# Fitting a nanobody to a Streptomyces recombinase family protein

Covering a patchwork of greasy, polar and charged groups poses a chemical problem: burying hydrocarbon is favorable, but every polar group stripped of water needs a new partner. Such a patchwork of helix, strand and loop formed the site on this target, a recombinase family protein (possibly a single domain) from the Streptomyces violaceusniger group. The binder was a nanobody. All structures and binding outcomes here were computed rather than measured.

Target sequence: MTDDAPAFVFIYDREFADDAESSESRISACREYARLMGWEVAGQWVEPQGSGNRLNWRGMAAAMAHQGNGRKAICLVSGWDRISIDPQEWVALRRLVHRAGGMCWSVDTASSVS

Starting nanobody: QVQLVETGGGLVQPGGSLRLSCTASGFTVLLATNTWYRQAPGKQRELVAVIFPNTDKANYTDSVRGRFTISRDNTKNMVYLQMNSLKPEDTAVYYCNVPGNGSWGQGTQVTVSS

Backbone model:
């Protein structure tokens, strides 16, 4: 309950064809949230439209494991749908971040899922 | 169980002031990050102020910096938002929260209108 700020934050965004907001707008919202919370943003990862293999997610998780040096890190998204709308995929992707020593956090719900 | 109840909202004229109160139970406000959010009609809830554990240090969005002050009273286990120089764009329902809590109170309505 005291000072549990993460060592750093990676912002992740995923583009869809029918998005109401631009990727730039969603990323800006994440950066402002991190600034207010006093969290250091150490990188940004964008999955382009049509990408099914999640190279950016996997690269982000690997970077998180290396840069974390055993300290806690956050994968920050503007909404949970940016990770996945498929429940099985969502669990698998979240597991990669947890194994890297991090957790996922969504701005729109002001919450995490461990 | 964590509970947060917002009070102190009302109708004020532009340039006016209000002090919002957040009554907390189930945790010690000094030891937690405490936040105020607001939600205007048709908009997403936005974080406007943060006060950090074990200190009086605070962060604010640019739109409220210099006008709003977040504070706490540790003897009453309460968090406050002092709002000065109110503008019509400050009209919203205001919520206090602890990041990661996962639930929201009913909030308190602030209306700034001539």
């Amino acid at each position: 309950m005291t000072d549990d700020a993460p060592a750093f934050v990676f912002i992740y965004d995923r583009e869809f064809a029918d998005d109401a907001e631009s990727s730039e707008s969603r990323i800006s919202a994440c950066r402002e949230y991190a600034r207010l919370m006093g969290w250091e943003v150490a990188g940004q990862w964008v999955e382009p439209q049509g990408s099914g293999n999640r190279l950016n997610w996997r690269g982000m998780a690997a970077a998180m494991a290396h840069q974390g040096n055993g300290r806690k890190a956050i994968c920050l998204v503007s909404g949970w749908d940016r990770i996945s709308i498929d429940p099985q995929e969502w669990v698998a992707l979240r597991r990669l971040v947890h194994r890297a020593g991090g957790m996922c956090w969504s701005v729109d719900t002001a919450s995490s899922v461990s | 169980q964590v509970q947060l109840v917002e009070t102190g909202g009302g109708l004020v004229q532009p340039g006016g002031s209000l002090r919002l109160s957040c009554t907390a139970s189930g945790f010690t406000v000094l030891l937690a990050t405490n936040t105020w959010y607001r939600q205007a009609p048709g908009k997403q809830r936005e974080l406007v102020a943060v006060i950090f554990p074990n200190t009086d240090k605070a962060n604010y969005t640019d739109s409220v910096r210099g006008r709003f002050t977040i504070s706490r009273d540790n003897t009453k286990n309460m968090v406050y938002l002092q709002m000065n120089s109110l503008k019509p764009e400050d009209t919203a329902v205001y919520y206090c929260n602890v990041p990661g809590n996962g639930s929201w109170g009913q909030g308190t309505q602030v209306t700034v209108s001539s």

Residues are numbered sequentially along each chain, not by an antibody scheme. Each variant was built on and compared with the best design so far, called the template.

At the start, the binder's Leu47, Val50, Phe52 and Thr61 covered a helical patch formed by target Tyr33, Leu36 and Met37. Binder Asn59 and Tyr60 hydrogen-bonded to that helix, while framework Tyr37 and Trp104 rested on target Ala110.

## p.Asn54Gly

According to the structural model, p.Asn54Gly decreased binding, and no reliable pose emerged. The binder's Asn54, in CDR2, had made no steady contact with the target, so no lost interaction explained the result. Glycine may have loosened the loop. The template was kept.

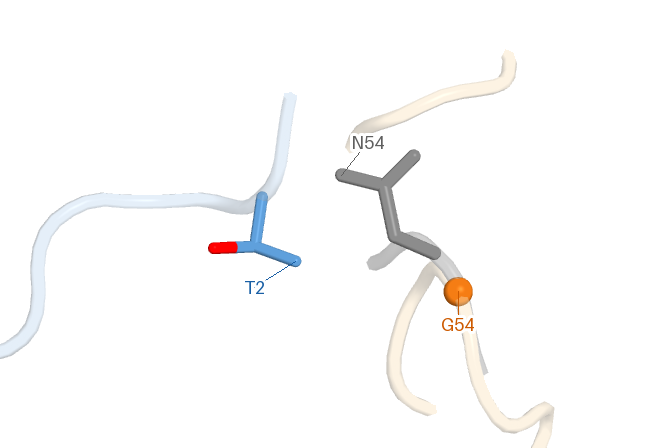
Close-up of p.Asn54Gly near target Thr2, with the old side chain gray, the new one orange and target residues blue. These views use one predicted model apiece and draw its polar contacts as dashes; the description keeps to bonds found in a majority of the models.

## p.Phe52Leu

When p.Phe52Leu was introduced into the template, predicted binding was essentially unchanged. In CDR2, phenylalanine had packed against target Met37, which the smaller leucine only grazed. Close packing from this position apparently added little. Phe52 stayed.

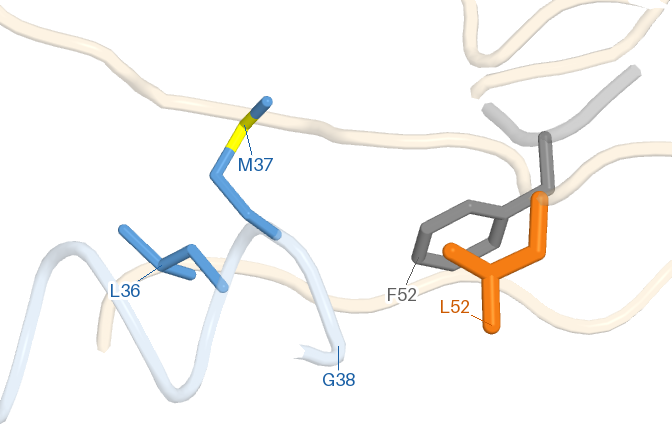
The p.Phe52Leu change beside target Leu36, Met37 and Gly38.

## p.Gly100Tyr

The short version for p.Gly100Tyr: better predicted binding. This CDR3 glycine had formed a backbone-to-backbone hydrogen bond with target Ala110. Tyrosine instead hydrogen-bonded to the backbone of target Asp4 and lay against Asp4, Lys72, Met103 and Trp105.

The pose shifted, bringing binder Gln44 against target Asp108 and binder Phe52 against target Gly38, while binder Pro99 left target Trp105. A broad ring with a polar tip probably suited this mixed surface. The variant became the template.

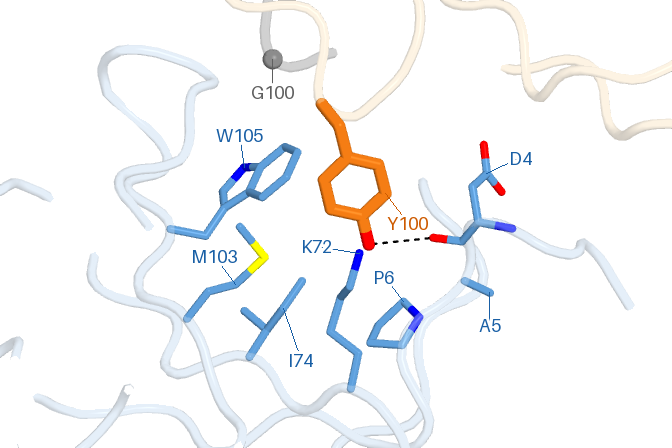
The p.Gly100Tyr change with target Asp4, Lys72, Met103 and Trp105.

## p.Phe52Leu with Tyr100 in place

In the model, the p.Phe52Leu variant seemed to bind about as strongly as the new template. Leucine barely reached target Met37 and Gly38, both of which phenylalanine had covered. Binder Val50 gained contact with Met37, perhaps compensating. Phe52 was again retained.

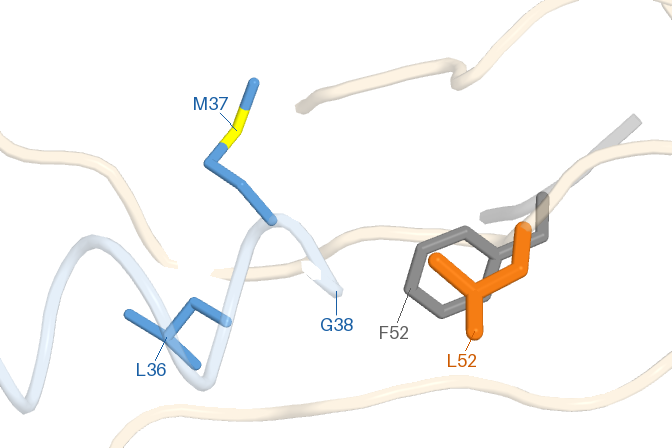
The p.Phe52Leu change near target Leu36, Met37 and Gly38.

## p.Tyr100Trp

The structural model indicated that p.Tyr100Trp left binding about the same. Tryptophan gave up tyrosine's contacts with target Asp4, including the hydrogen bond, but kept Lys72, Met103 and Trp105 and added Asp3 and Ile74. Either large aromatic appeared adequate, suggesting that covering this surface mattered more than that particular bond. Tyr100 remained.

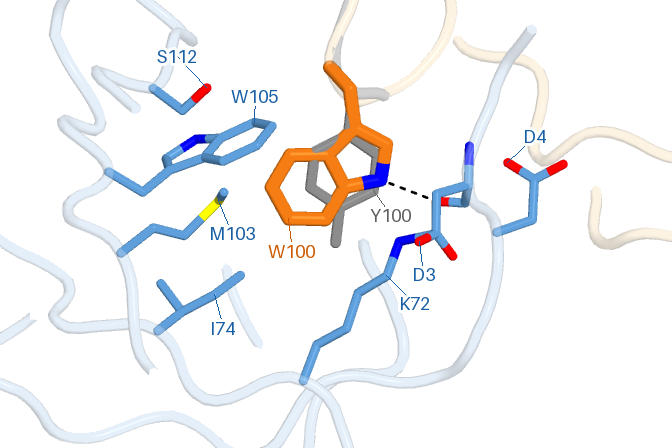
The p.Tyr100Trp change among target Asp3, Asp4, Lys72, Ile74, Met103 and Trp105.

## p.Thr33Val and p.Pro99Gly

When p.Thr33Val and p.Pro99Gly were introduced together, predicted binding was greatly weakened, and the complex could not be placed with confidence. The binder's Thr33, in CDR1, had lacked a steady contact, whereas Pro99, in CDR3, had packed on target Met37. Glycine removed that side chain and may have made the loop floppy, but the two effects could not be separated. Neither change was kept.

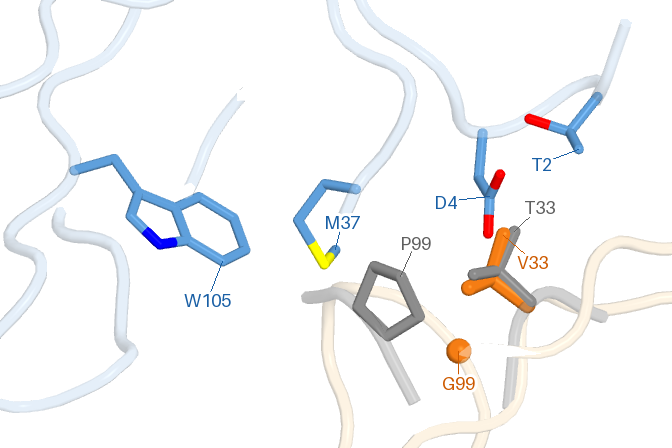
The p.Thr33Val and p.Pro99Gly variant laid onto the template's pose, near target Thr2, Asp4, Met37 and Trp105.

## p.Ala32Arg

For p.Ala32Arg, the prediction in brief was better binding. Alanine at this CDR1 position had no lasting contact with the target. Arginine packed against target Asp4 and formed a salt bridge with it, and the neighboring binder Thr33 gained packing and hydrogen bonds to the same residue. A long, positive side chain plausibly suited the target's acidic N-terminal segment. This variant became the template.

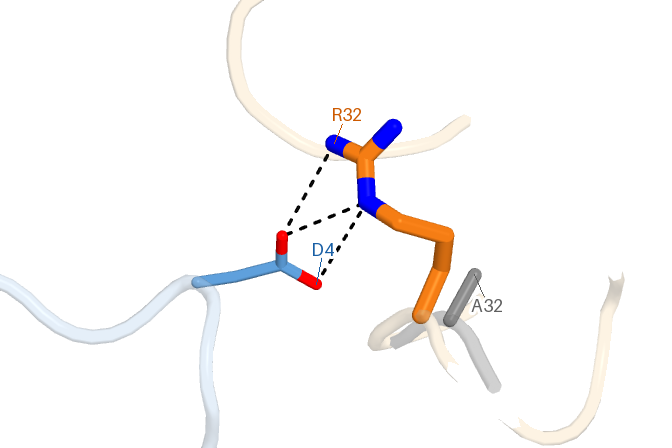
The p.Ala32Arg change beside target Asp4.

## p.Thr33Arg and p.Pro99Val

The variant carrying p.Thr33Arg and p.Pro99Val appeared, by computation, to bind more strongly than the template. Threonine had engaged only target Asp4. Arginine kept the backbone hydrogen bond there, formed salt bridges with Asp3 and Asp4, packed along Asp4, Ala5 and Met37, and hydrogen-bonded to the Met37 backbone.

Valine preserved proline's contacts with target Asp4 and Met37 and added Trp39, which binder Tyr100 now also reached. Both charge pairing and extra nonpolar packing may have helped, though this variant could not apportion the credit. Both changes were carried forward.

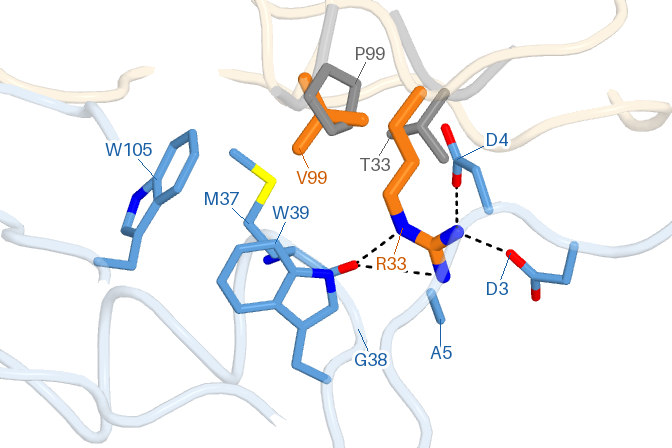
The p.Thr33Arg and p.Pro99Val changes with target Asp3, Asp4, Ala5, Met37 and Trp39.

## p.Arg32Ser

According to the model, p.Arg32Ser decreased binding. The salt bridge to target Asp4 disappeared, and the short, neutral serine scarcely met that residue. This supported the inference that position 32 needed reach, positive charge or both. Arg32 was kept.

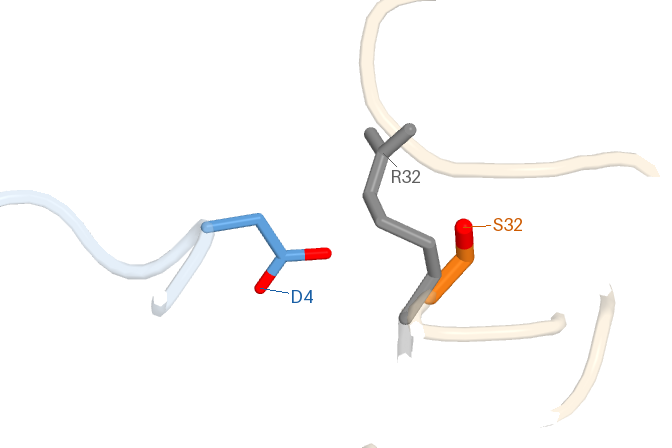
The p.Arg32Ser change beside target Asp4.

## p.Asn101Arg

With p.Asn101Arg in the template, predicted binding was much weaker. The CDR3 asparagine had only brushed target Ala110, and arginine found no steady partner. Binder Val99 also lost contact with target Trp39. These small differences did not explain so large a drop, although the loop may have been disturbed. Asn101 stayed.

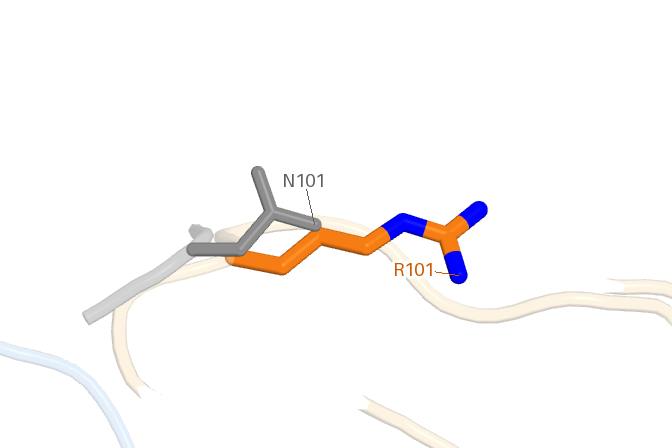
The p.Asn101Arg change, with no target residue close enough to be drawn.

## p.Pro53Val

The short version for p.Pro53Val: likely much worse binding, with no dependable pose predicted. This CDR2 proline had made only glancing contact with target Asp3 and Asp4. Its value may instead have lain in its ring, which restricts the backbone and could have held the loop in shape. The template was unchanged.

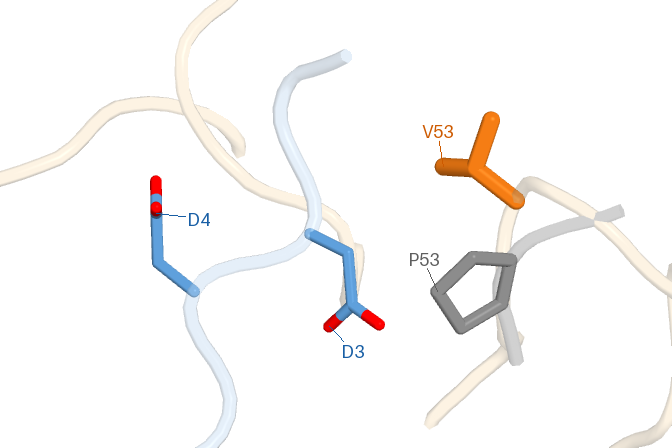
The p.Pro53Val change near target Asp3 and Asp4.

## p.Leu31Met and p.Tyr100Asp

The modelled variant with p.Leu31Met and p.Tyr100Asp seemed to bind far less strongly than the template. In CDR1, methionine touched target Thr2, where leucine had made no steady contact. Aspartate kept contact with target Trp105 and hydrogen-bonded to Ser112, but lost tyrosine's hold on Asp4 and Trp39.

The binder's Arg32 also lost its salt bridge, and Arg33 its backbone bond and packing with target Asp4. A small acid was plausibly a poor substitute for a ring beside aromatic and acidic residues, though methionine's share was unknown. Both changes were discarded.

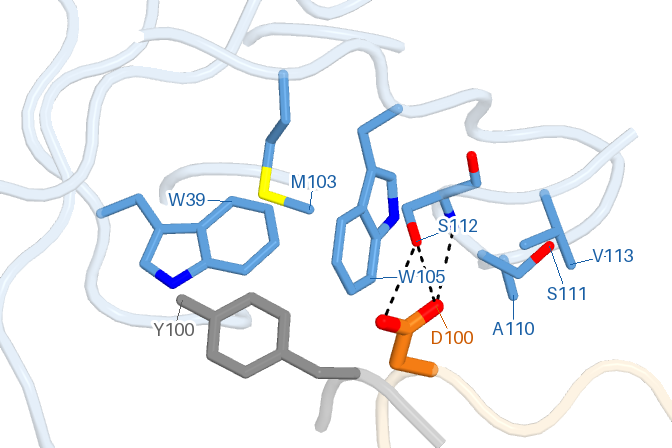
The p.Tyr100Asp change near target Trp39, Met103, Trp105 and Ser112.

## p.Tyr100Gly

According to the structural model, p.Tyr100Gly greatly decreased binding. Glycine lost the contacts with target Asp4 and Trp39 and only skimmed Trp105. Binder Val99 gained contact with Trp105, apparently without making up the difference. This reversal pointed to a continuing need for the large ring, even with the CDR1 arginines present. Tyr100 was retained.

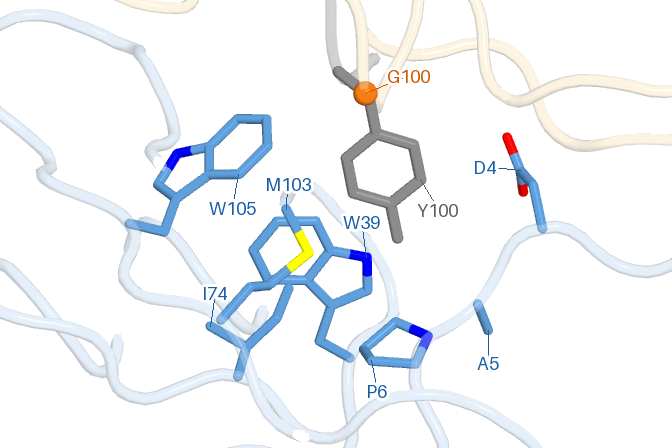
The p.Tyr100Gly change with target Asp4, Trp39, Met103 and Trp105.

## p.Arg33Leu

When p.Arg33Leu was introduced, computed binding was sharply weakened. Leucine still packed on target Asp4 and Met37 and kept the backbone bond to Asp4, but lost the salt bridges, the Ala5 contact and the bond to the Met37 backbone.

Elsewhere, binder Thr35 and Val50 left target Met37, binder Tyr60 lost its bond to target Arg35, and binder Asp62 approached the like-charged target Glu32. Arginine's charged tip thus seemed to anchor the wider interface in a way hydrocarbon could not. Arg33 stayed.

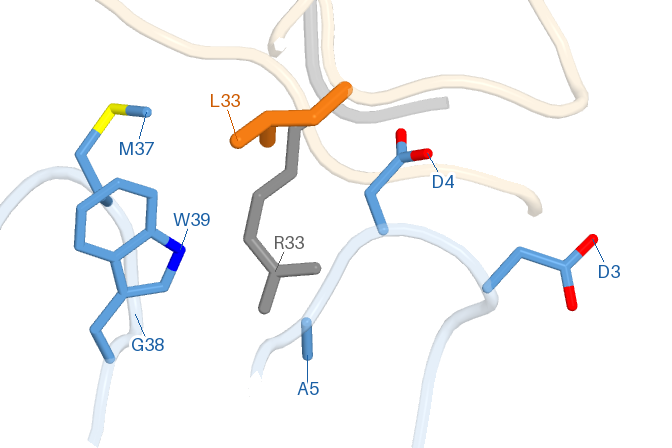
The p.Arg33Leu change among target Asp3, Asp4, Ala5 and Met37.

## p.Arg32Gln

In short, p.Arg32Gln was predicted to bind much worse. Glutamine traded the salt bridge with target Asp4 for a hydrogen bond to the backbone of target Met1. Binder Arg33 stopped packing on Asp4, and binder Tyr100 left target Trp39.

Since alanine, serine and the longer glutamine all fell short of arginine, positive charge was probably important. The rearranged neighbors might explain why glutamine cost more than serine. Arg32 remained.

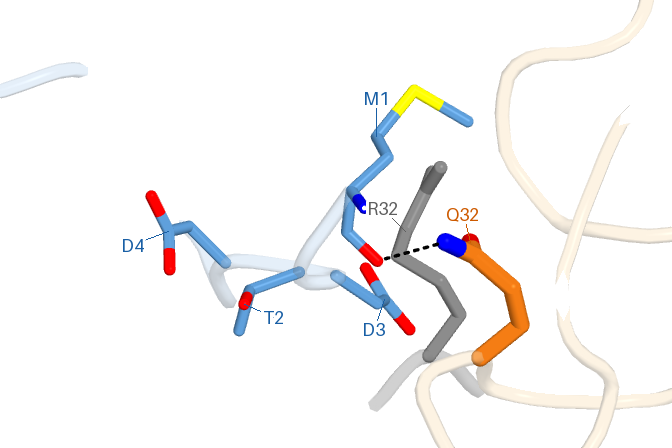
The p.Arg32Gln change near target Met1, Thr2, Asp3 and Asp4.

## p.Thr35Leu

The p.Thr35Leu variant appeared in the model to bind less strongly than the template. Both side chains at this CDR1 position packed on target Met37, so the contacts offered no explanation. The bulkier leucine may have crowded the space. Thr35 was kept.

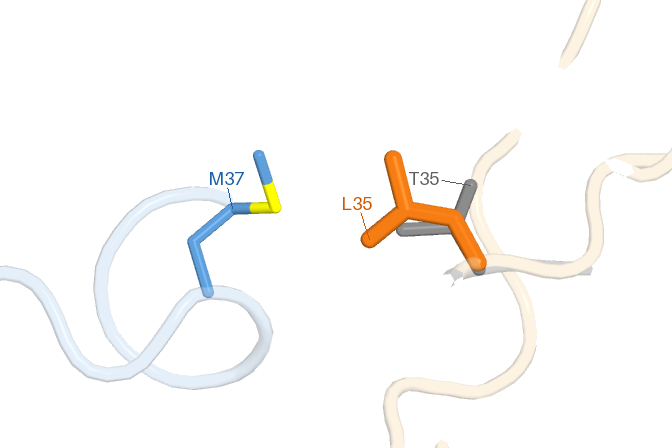
The p.Thr35Leu change beside target Met37.

## The resulting design

The best design carried p.Ala32Arg, p.Thr33Arg, p.Pro99Val and p.Gly100Tyr. It was predicted to bind far better than the starting nanobody, and its interface was modelled with confidence.

Final nanobody: QVQLVETGGGLVQPGGSLRLSCTASGFTVLLRRNTWYRQAPGKQRELVAVIFPNTDKANYTDSVRGRFTISRDNTKNMVYLQMNSLKPEDTAVYYCNVVYNGSWGQGTQVTVSS

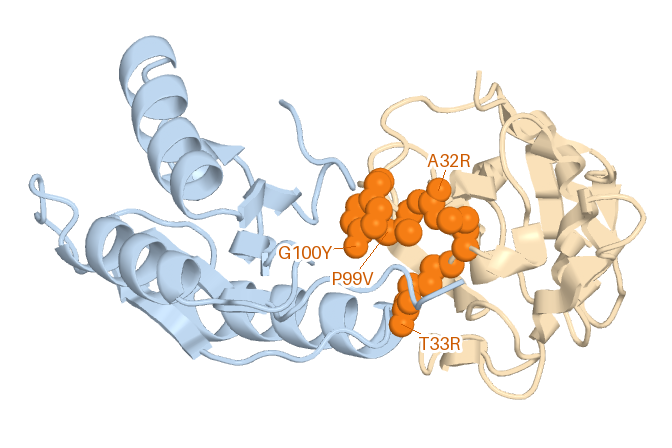
The whole final complex, with the target pale blue, the binder pale orange and side chains that differ from the start shown as orange spheres.

## What this target wants from a binder

The predictions favored arginine at binder positions 32 and 33, facing the target's acidic Asp3 and Asp4, and a large aromatic at position 100, against target Trp105 and its neighbors. Tyrosine and tryptophan performed alike when compared. Valine at 99 fitted against target Met37 and Trp39, although its contribution was never isolated.

The target helix around Leu36 and Met37 remained covered by binder Leu47, Val50 and Phe52, with hydrogen bonds from Asn59 and Tyr60. Of these positions, only 52 was varied, and it tolerated leucine.

The predictions argued against neutral replacements at 32 or 33, a small residue at 100, leucine at 35, and arginine at 101, where it found no partner. They also favored keeping Pro53 and Asn54, which made little contact with the target but may have shaped CDR2.